# How a Minibinder Meets UPF0149 Protein XCC3260

Target, UPF0149 protein XCC3260 (possibly one domain of it): MDLPDVAAVQHESRQLDLASSAAELHGGLCGWLSGGGADSADWLARILADTAQVAPAQGGALDQMRQATVAQLEDRDFAFELLLTEDGAPLPARTDALFDWCRAFLGGFGLAAQQRPALSEEGEEALQDLARLAQASSDDFDTAEEDDTALAEIEEFVRVAVLLLHGDCVMGPRFRQRLN

Starting design, a 63-residue minibinder: MSRRSARRILRVFGSGLPEDYPGYAEIEEILSDDDADVEEIIEDMAEEGTLLGRFLLFLFRRR

Here is the predicted structure of the unmutated complex.
Amino acid sequence: MDLPDVAAVQHESRQLDLASSAAELHGGLCGWLSGGGADSADWLARILADTAQVAPAQGGALDQMRQATVAQLEDRDFAFELLLTEDGAPLPARTDALFDWCRAFLGGFGLAAQQRPALSEEGEEALQDLARLAQASSDDFDTAEEDDTALAEIEEFVRVAVLLLHGDCVMGPRFRQRLN
Amino acid sequence: MSRRSARRILRVFGSGLPEDYPGYAEIEEILSDDDADVEEIIEDMAEEGTLLGRFLLFLFRRR
């Protein structure tokens, strides 16, 4: 299942009067789900920590983003993708979107992690590496070269880190529960 | 992966690393010296078992 267009997510965000970018919304959702948060209609209120937040419209871009994200995290035959920027965005904007994504991920993960099991050693390391990215900015990353190879590799690392965390918090406990 | 790309990636992570992180001193050397042997440092990080080091070594060994 494919993610919705960035523009569609940003449009719905503005309709809901949210300050969040598409990258921040997707990052926060991934953090919430990877930390064991429920896949429920109120996910947006949960990641924004705002119980008055209206749920996304069923079938809208935010709802599609949720459904695609759940499928991509749960089934490794689907490519897990990050929703970042529109195609053609300048390298500084793409770089900052990835770091914003990581920052929002950590927020959602922390909100979900109230009763999650202890992380593996690799999971703890993955979380620390994501925290380092969340503190970065495009000023720390030489974007003047217009070569996006390093950014693409950091993006791939983020995907690996997220899947490790989801494995620790969601897939591992689910498997053990089925055996019992 | 090119040495230049690897150096750029390590710069992003390096400011947040604790002093006991495997390869810490070498990463700081990369940040200050364009001639540092980036591949050797990544090999050392991977040998110590860091997630980042293993990932970057995989990228260096990919054709």

Computation, not experiment, supplies every structure and every verdict on binding below.

## Helix 1, from its middle to its end

The starting design is the first working design. Isoleucine 9, in the binder's helix 1, packs against Ala150, Glu153 and Ile154 of the target. What happens with the mutation isoleucine 9 to threonine?

Prediction: the new design underperforms the working design by a wide margin in silico, so isoleucine stays. The model no longer places threonine 9 with any confidence. A likely reason is that threonine is smaller and more polar, a poorer partner for the target's oily Ala150 and Ile154.

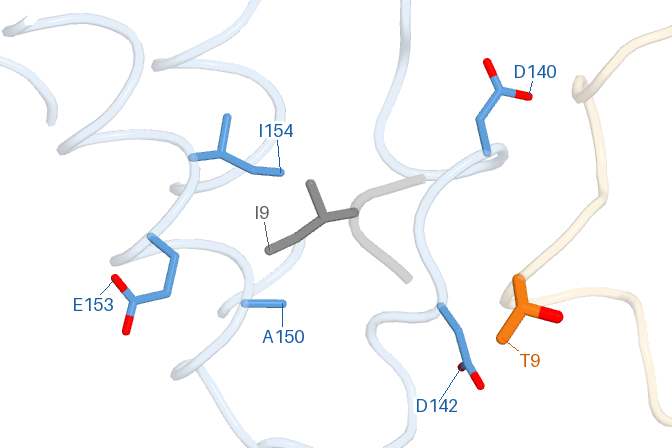
Isoleucine 9 to threonine, laid onto the earlier design's pose, near target residues Ala150, Glu153 and Ile154; the old side chain is gray, the new one orange and the target's residues blue. Each close-up shows one of several predicted models, with close polar atoms joined by dashes; the description keeps to bonds found in a majority of the models.

Near the end of the same helix, the binder's serine 15 has no lasting contact with the target. What does serine 15 to lysine do?

Prediction: this design outperforms its predecessor in silico and becomes the working design. Lysine 15 packs against the target's Asp140 and forms a salt bridge with it, while the binder's arginine 8 picks up a salt bridge with Asp147. The probable cause is charge: a positive side chain now sits beside a negative one.

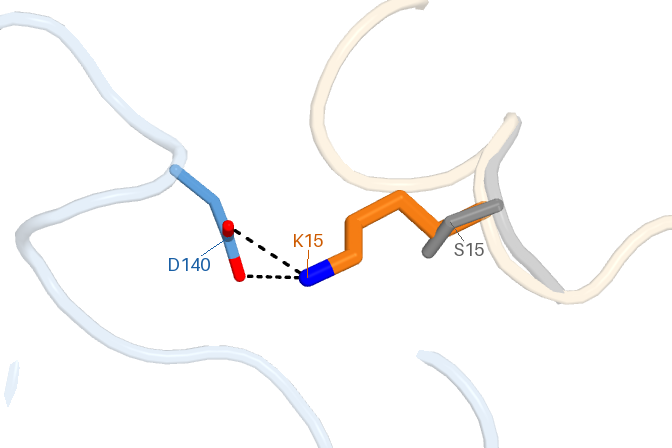
Serine 15 to lysine, with the target's Asp140.

## Helix 4, and the end of helix 1

Phenylalanine 55, in the binder's helix 4, lies against the target's Glu153, Glu156 and Phe157. Can another ring do its job, in the mutation phenylalanine 55 to histidine?

Prediction: the design falls far short of the working design in silico, and phenylalanine is kept. Histidine 55 has no reliable placement in the model. Histidine is also aromatic, but it is smaller and more polar, which probably makes it a weaker match for Phe157.

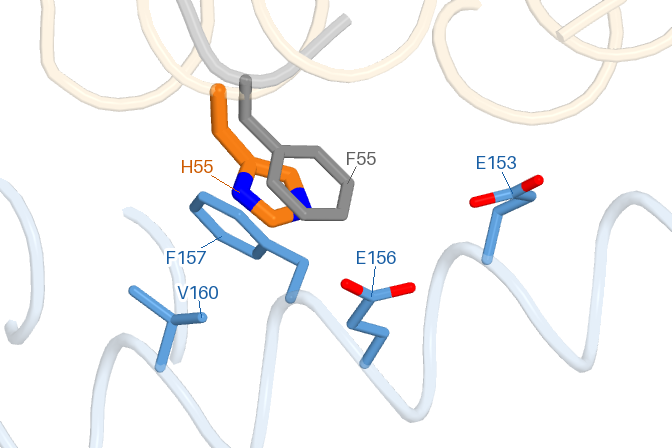
Phenylalanine 55 to histidine, with Glu153, Glu156 and Phe157 of the target.

Back at the end of helix 1, the binder's glycine 16 only grazes the target's Arg132. Does glycine 16 to serine change anything?

Prediction: the two designs are level in silico, and the working design keeps its glycine. Serine 16 makes light contact with Arg132 and Gln135. Such a small side chain probably adds too little to matter here.

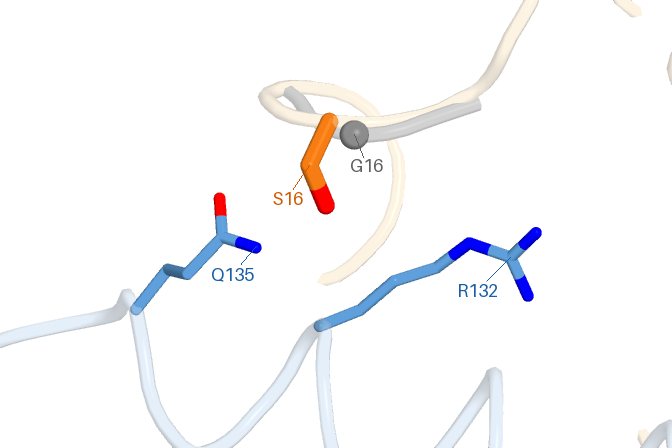
Glycine 16 to serine, with the target's Arg132 and Gln135.

Leucine 51, in helix 4, packs against the target's Glu125, Ala126, Phe157 and Leu164, and its backbone hydrogen-bonds to Glu125. How does a different oily side chain fare, in leucine 51 to methionine?

Prediction: it underperforms heavily in silico, and leucine remains. The model loses its confident placement of residue 51. Since methionine is oily too, the difference may lie in shape: leucine is compact and branched, methionine long and flexible.

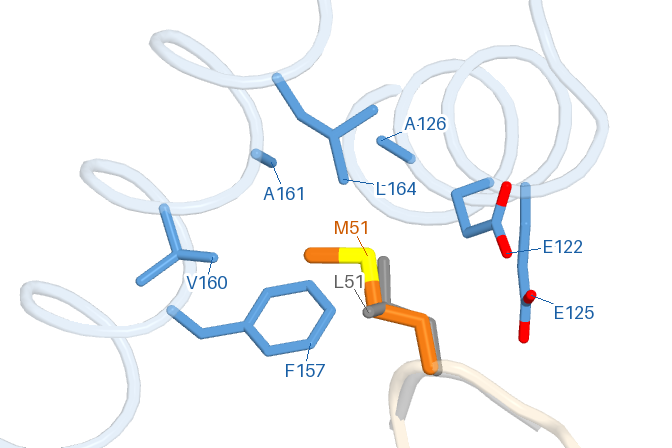
Leucine 51 to methionine, with Glu125, Ala126, Phe157 and Leu164 of the target.

Arginine 54, also in helix 4, forms a salt bridge with the target's Glu122. What becomes of that spot with arginine 54 to histidine?

Prediction: the working design is far ahead in silico, so arginine stays. Histidine 54 cannot be placed confidently. Histidine is shorter and mostly uncharged at neutral pH, so it is probably a poor substitute opposite a glutamate.

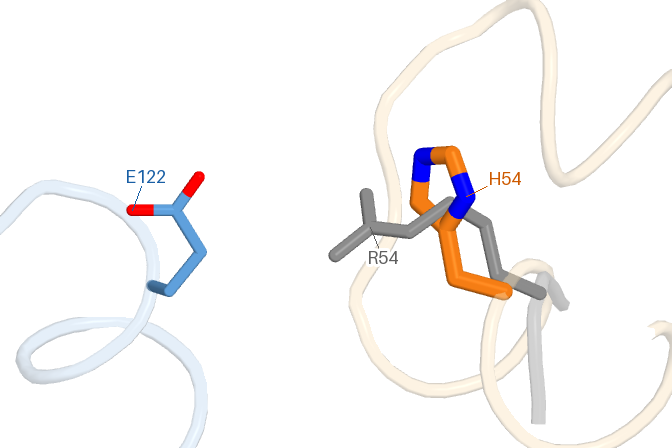
Arginine 54 to histidine, with the target's Glu122.

The next design carries two mutations in helix 4: leucine 51 to threonine and leucine 52 to glutamate. Leucine 51 has the contacts described above, and leucine 52 packs against the target's Phe157. How does the pair do?

Prediction: the double mutant underperforms by a wide margin in silico and is dropped. Neither new side chain has a dependable position in the model. Swapping two oily side chains for a polar and a charged one likely suits Phe157 badly. The methionine design already shows that position 51 is sensitive by itself, but nothing here isolates position 52.

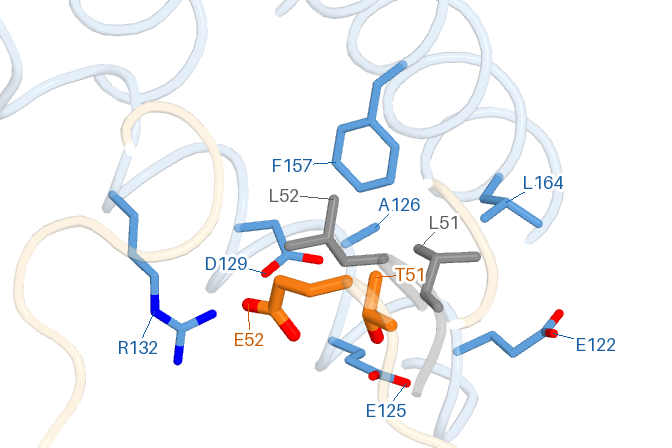
Leucine 51 to threonine and leucine 52 to glutamate, laid onto the earlier design's pose, near Glu125, Ala126, Phe157 and Leu164 of the target.

## Helix 1 and the loop that follows

Two mutations arrive together in helix 1: arginine 8 to lysine and glycine 16 to serine. Arginine 8 packs against the target's Phe141 and Ala150, forms a salt bridge with Asp147, and uses its side chain to hydrogen-bond to the backbone of Asp142 and Asp147. Glycine 16 still just brushes Arg132. What does the combination do?

Prediction: it outperforms the working design in silico and replaces it. Lysine 8 keeps the packing and the salt bridge, and its side chain now hydrogen-bonds to the backbone of Asp140. Nearby, arginine 4 trades its salt bridge with Glu145 for packing on Glu146. Serine 16 alone made no difference in the same background, so lysine 8 is the likelier source of the gain, perhaps with help from serine. The contacts, some gained and some lost, do not explain it.

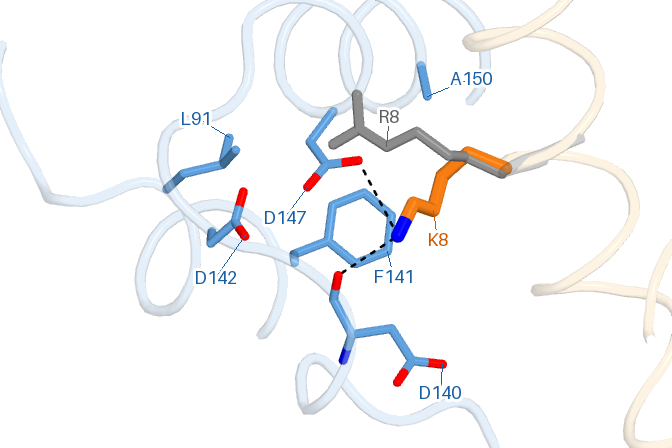
Arginine 8 to lysine, with Asp140, Phe141, Asp147 and Ala150 of the target.

Another pair follows: glycine 14 to alanine in helix 1, and proline 18 to aspartate in the loop after it. Glycine 14 has no steady contact with the target, and proline 18 merely skims Arg132. Do these mutations matter?

Prediction: the design scores a plain gain in silico and becomes the working design. Neither alanine 14 nor aspartate 18 holds a steady contact, though serine 16 now packs against Arg132. Aspartate's negative charge may suit the neighborhood of that arginine, but the contacts do not settle the matter, and the two mutations were never separated.

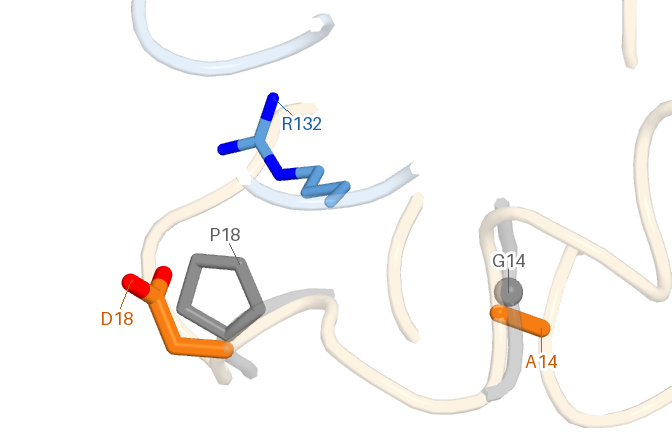
Proline 18 to aspartate and glycine 14 to alanine, with the target's Arg132.

Tyrosine 21, in the same loop, packs against the target's Arg132. What does tyrosine 21 to arginine do there?

Prediction: it underperforms severely in silico, and tyrosine stays. Arginine 21 ends up close to Arg132, and two positive charges side by side probably repel each other.

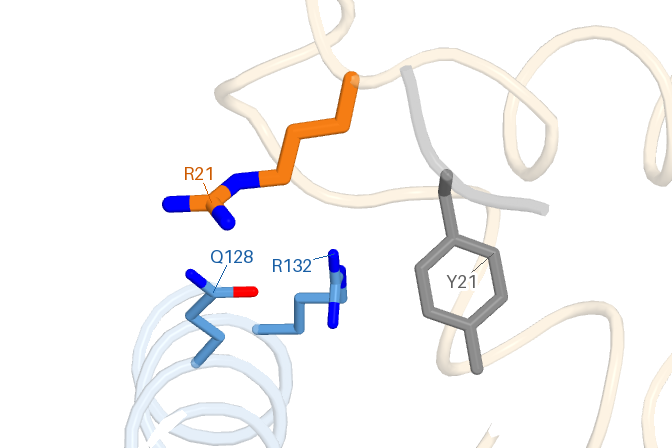
Tyrosine 21 to arginine, with the old binder laid onto the new pose, near Gln128 and Arg132 of the target.

Serine 16 now packs against Arg132. Is that contact worth having, or does serine 16 to glycine do as well?

Prediction: the designs are nearly indistinguishable in silico, and the working design keeps serine. Glycine 16 has only a faint contact with Arg132. The small serine side chain probably contributes little, as its earlier trial also suggests.

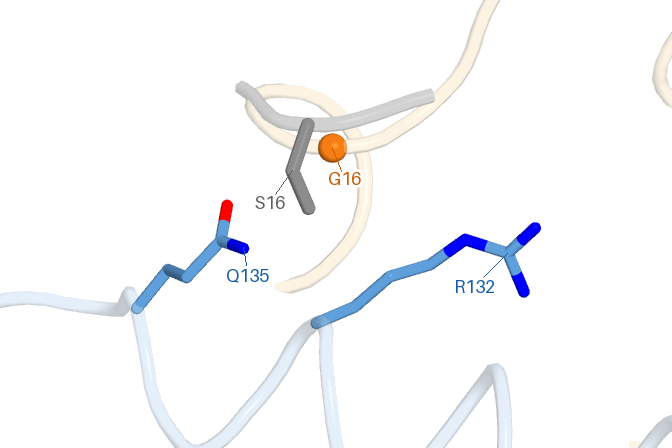
Serine 16 to glycine, with Arg132 and Gln135 of the target.

## Either end of helix 4

Glycine 49, in the loop before helix 4, comes just within reach of the target's Glu125. Does glycine 49 to lysine make use of that negative charge?

Prediction: it performs about as well as the working design in silico, so glycine is retained. Lysine 49 touches Glu125 no more firmly than glycine did. Opposite charges can attract, but no salt bridge forms in the model, which probably explains the lack of change.

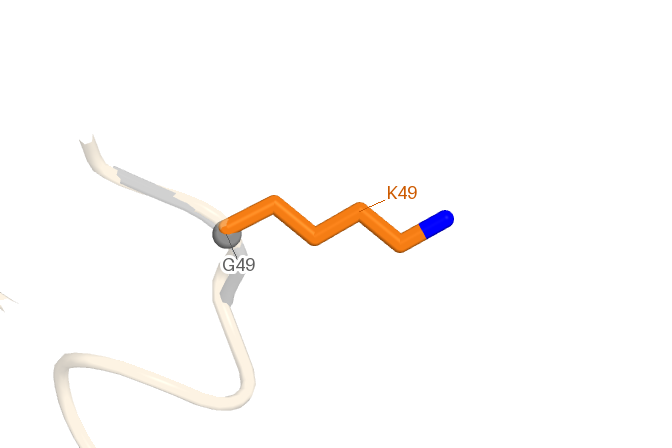
Glycine 49 to lysine, with no target residue close enough to be drawn.

Toward the other end of helix 4, leucine 59 packs against the target's Glu153. What follows from trimming it, leucine 59 to alanine?

Prediction: the trimmed design outperforms the working design in silico and takes its place. Alanine 59 has only a slight contact with Glu153, while the binder's methionine 1 now packs there. Leucine's sole partner was a charged residue, so losing that oily contact probably costs little; why the result improves is less clear.

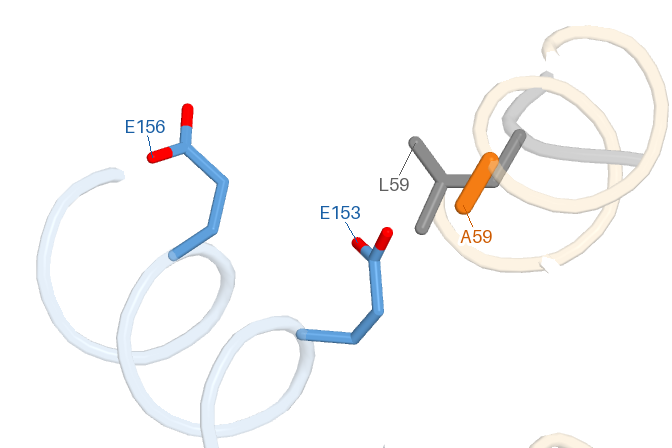
Leucine 59 to alanine, with the target's Glu153 and Glu156.

## Around the target's Arg132

Phenylalanine 13, in helix 1, packs against the target's Asp129, Arg132, Leu133 and Phe157. Can a smaller oily residue serve, in phenylalanine 13 to leucine?

Prediction: the design lands far below the working design in silico, and phenylalanine is kept. Leucine 13 packs only against Leu133. Its smaller, non-aromatic side chain probably cannot cover the same surface.

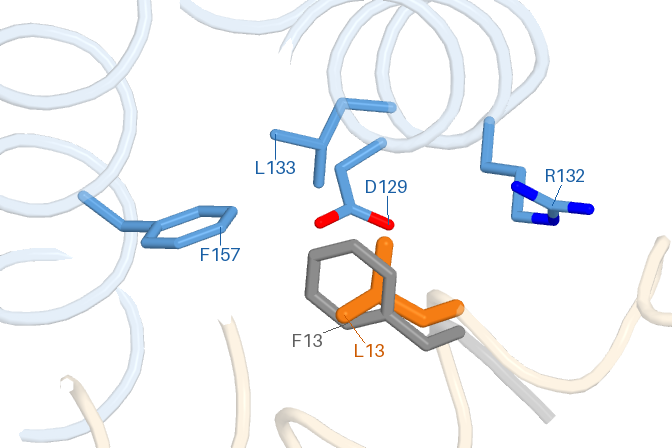
Phenylalanine 13 to leucine, with Asp129, Arg132, Leu133 and Phe157 of the target.

Tyrosine 21 still rests on Arg132. Does its hydroxyl matter, or does tyrosine 21 to phenylalanine work equally well?

Prediction: phenylalanine underperforms in silico, though less drastically than arginine did, and tyrosine remains. Phenylalanine 21 packs against both Gln128 and Arg132, so the contacts alone do not explain the loss. The missing polar hydroxyl may matter beside these polar residues.

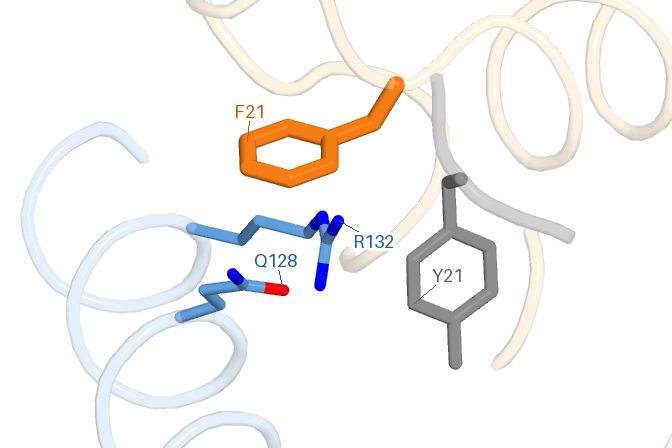
Tyrosine 21 to phenylalanine, with the old binder laid onto the new pose, near Gln128 and Arg132 of the target.

## The whole interface

The best design overall is the one carrying lysine 8, alanine 14, lysine 15, serine 16, aspartate 18 and alanine 59. It outperforms the starting design by a wide margin in silico, and its modelled interface is confident.

Final design: MSRRSARKILRVFAKSLDEDYPGYAEIEEILSDDDADVEEIIEDMAEEGTLLGRFLLFAFRRR

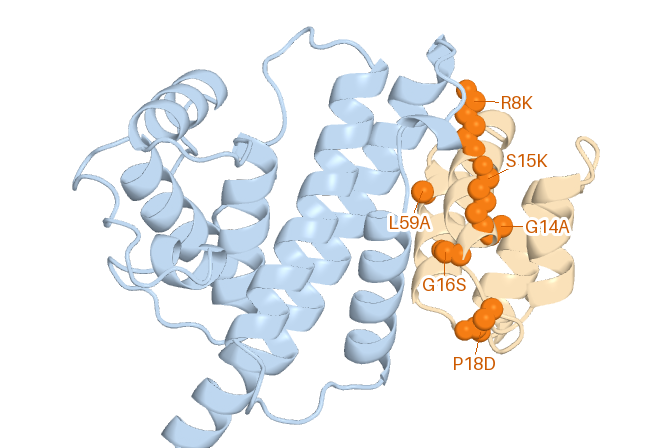
The whole final complex, with the target pale blue, the binder pale orange and the side chains that differ from the start shown as orange spheres.

## What this target wants from a binder

The predictions favor an oily core shared by two binder helices. Isoleucine 9 and phenylalanine 13 supply it from helix 1, leucine 51 and phenylalanine 55 from helix 4. Every replacement tried at these positions fares far worse, even oily ones at 13 and 51, so size and shape seem to count as well as oiliness. Leucine 52 probably belongs to this core, but it was changed only alongside leucine 51.

Around the core, the target offers negative charges, and the predictions favor positive side chains facing them: lysine 15 toward Asp140, arginine 54 toward Glu122, and lysine or arginine at 8 toward Asp147. Lysine looks the better choice at 8, with the caveat that it arrived with serine 16. Charge helps only where it connects, as lysine 49 shows.

Arg132 is the exception among these acidic surroundings. Tyrosine suits position 21 beside it; phenylalanine is predicted to be weaker there, and a second arginine much weaker. Position 16 tolerates glycine or serine, and position 59 favors small alanine over leucine. Alanine 14 and aspartate 18 are worth keeping as a pair, since their separate effects are unknown.

What to avoid, then, is polar or undersized side chains in the core, loss of the positive charge opposite Glu122, and added positive charge next to Arg132.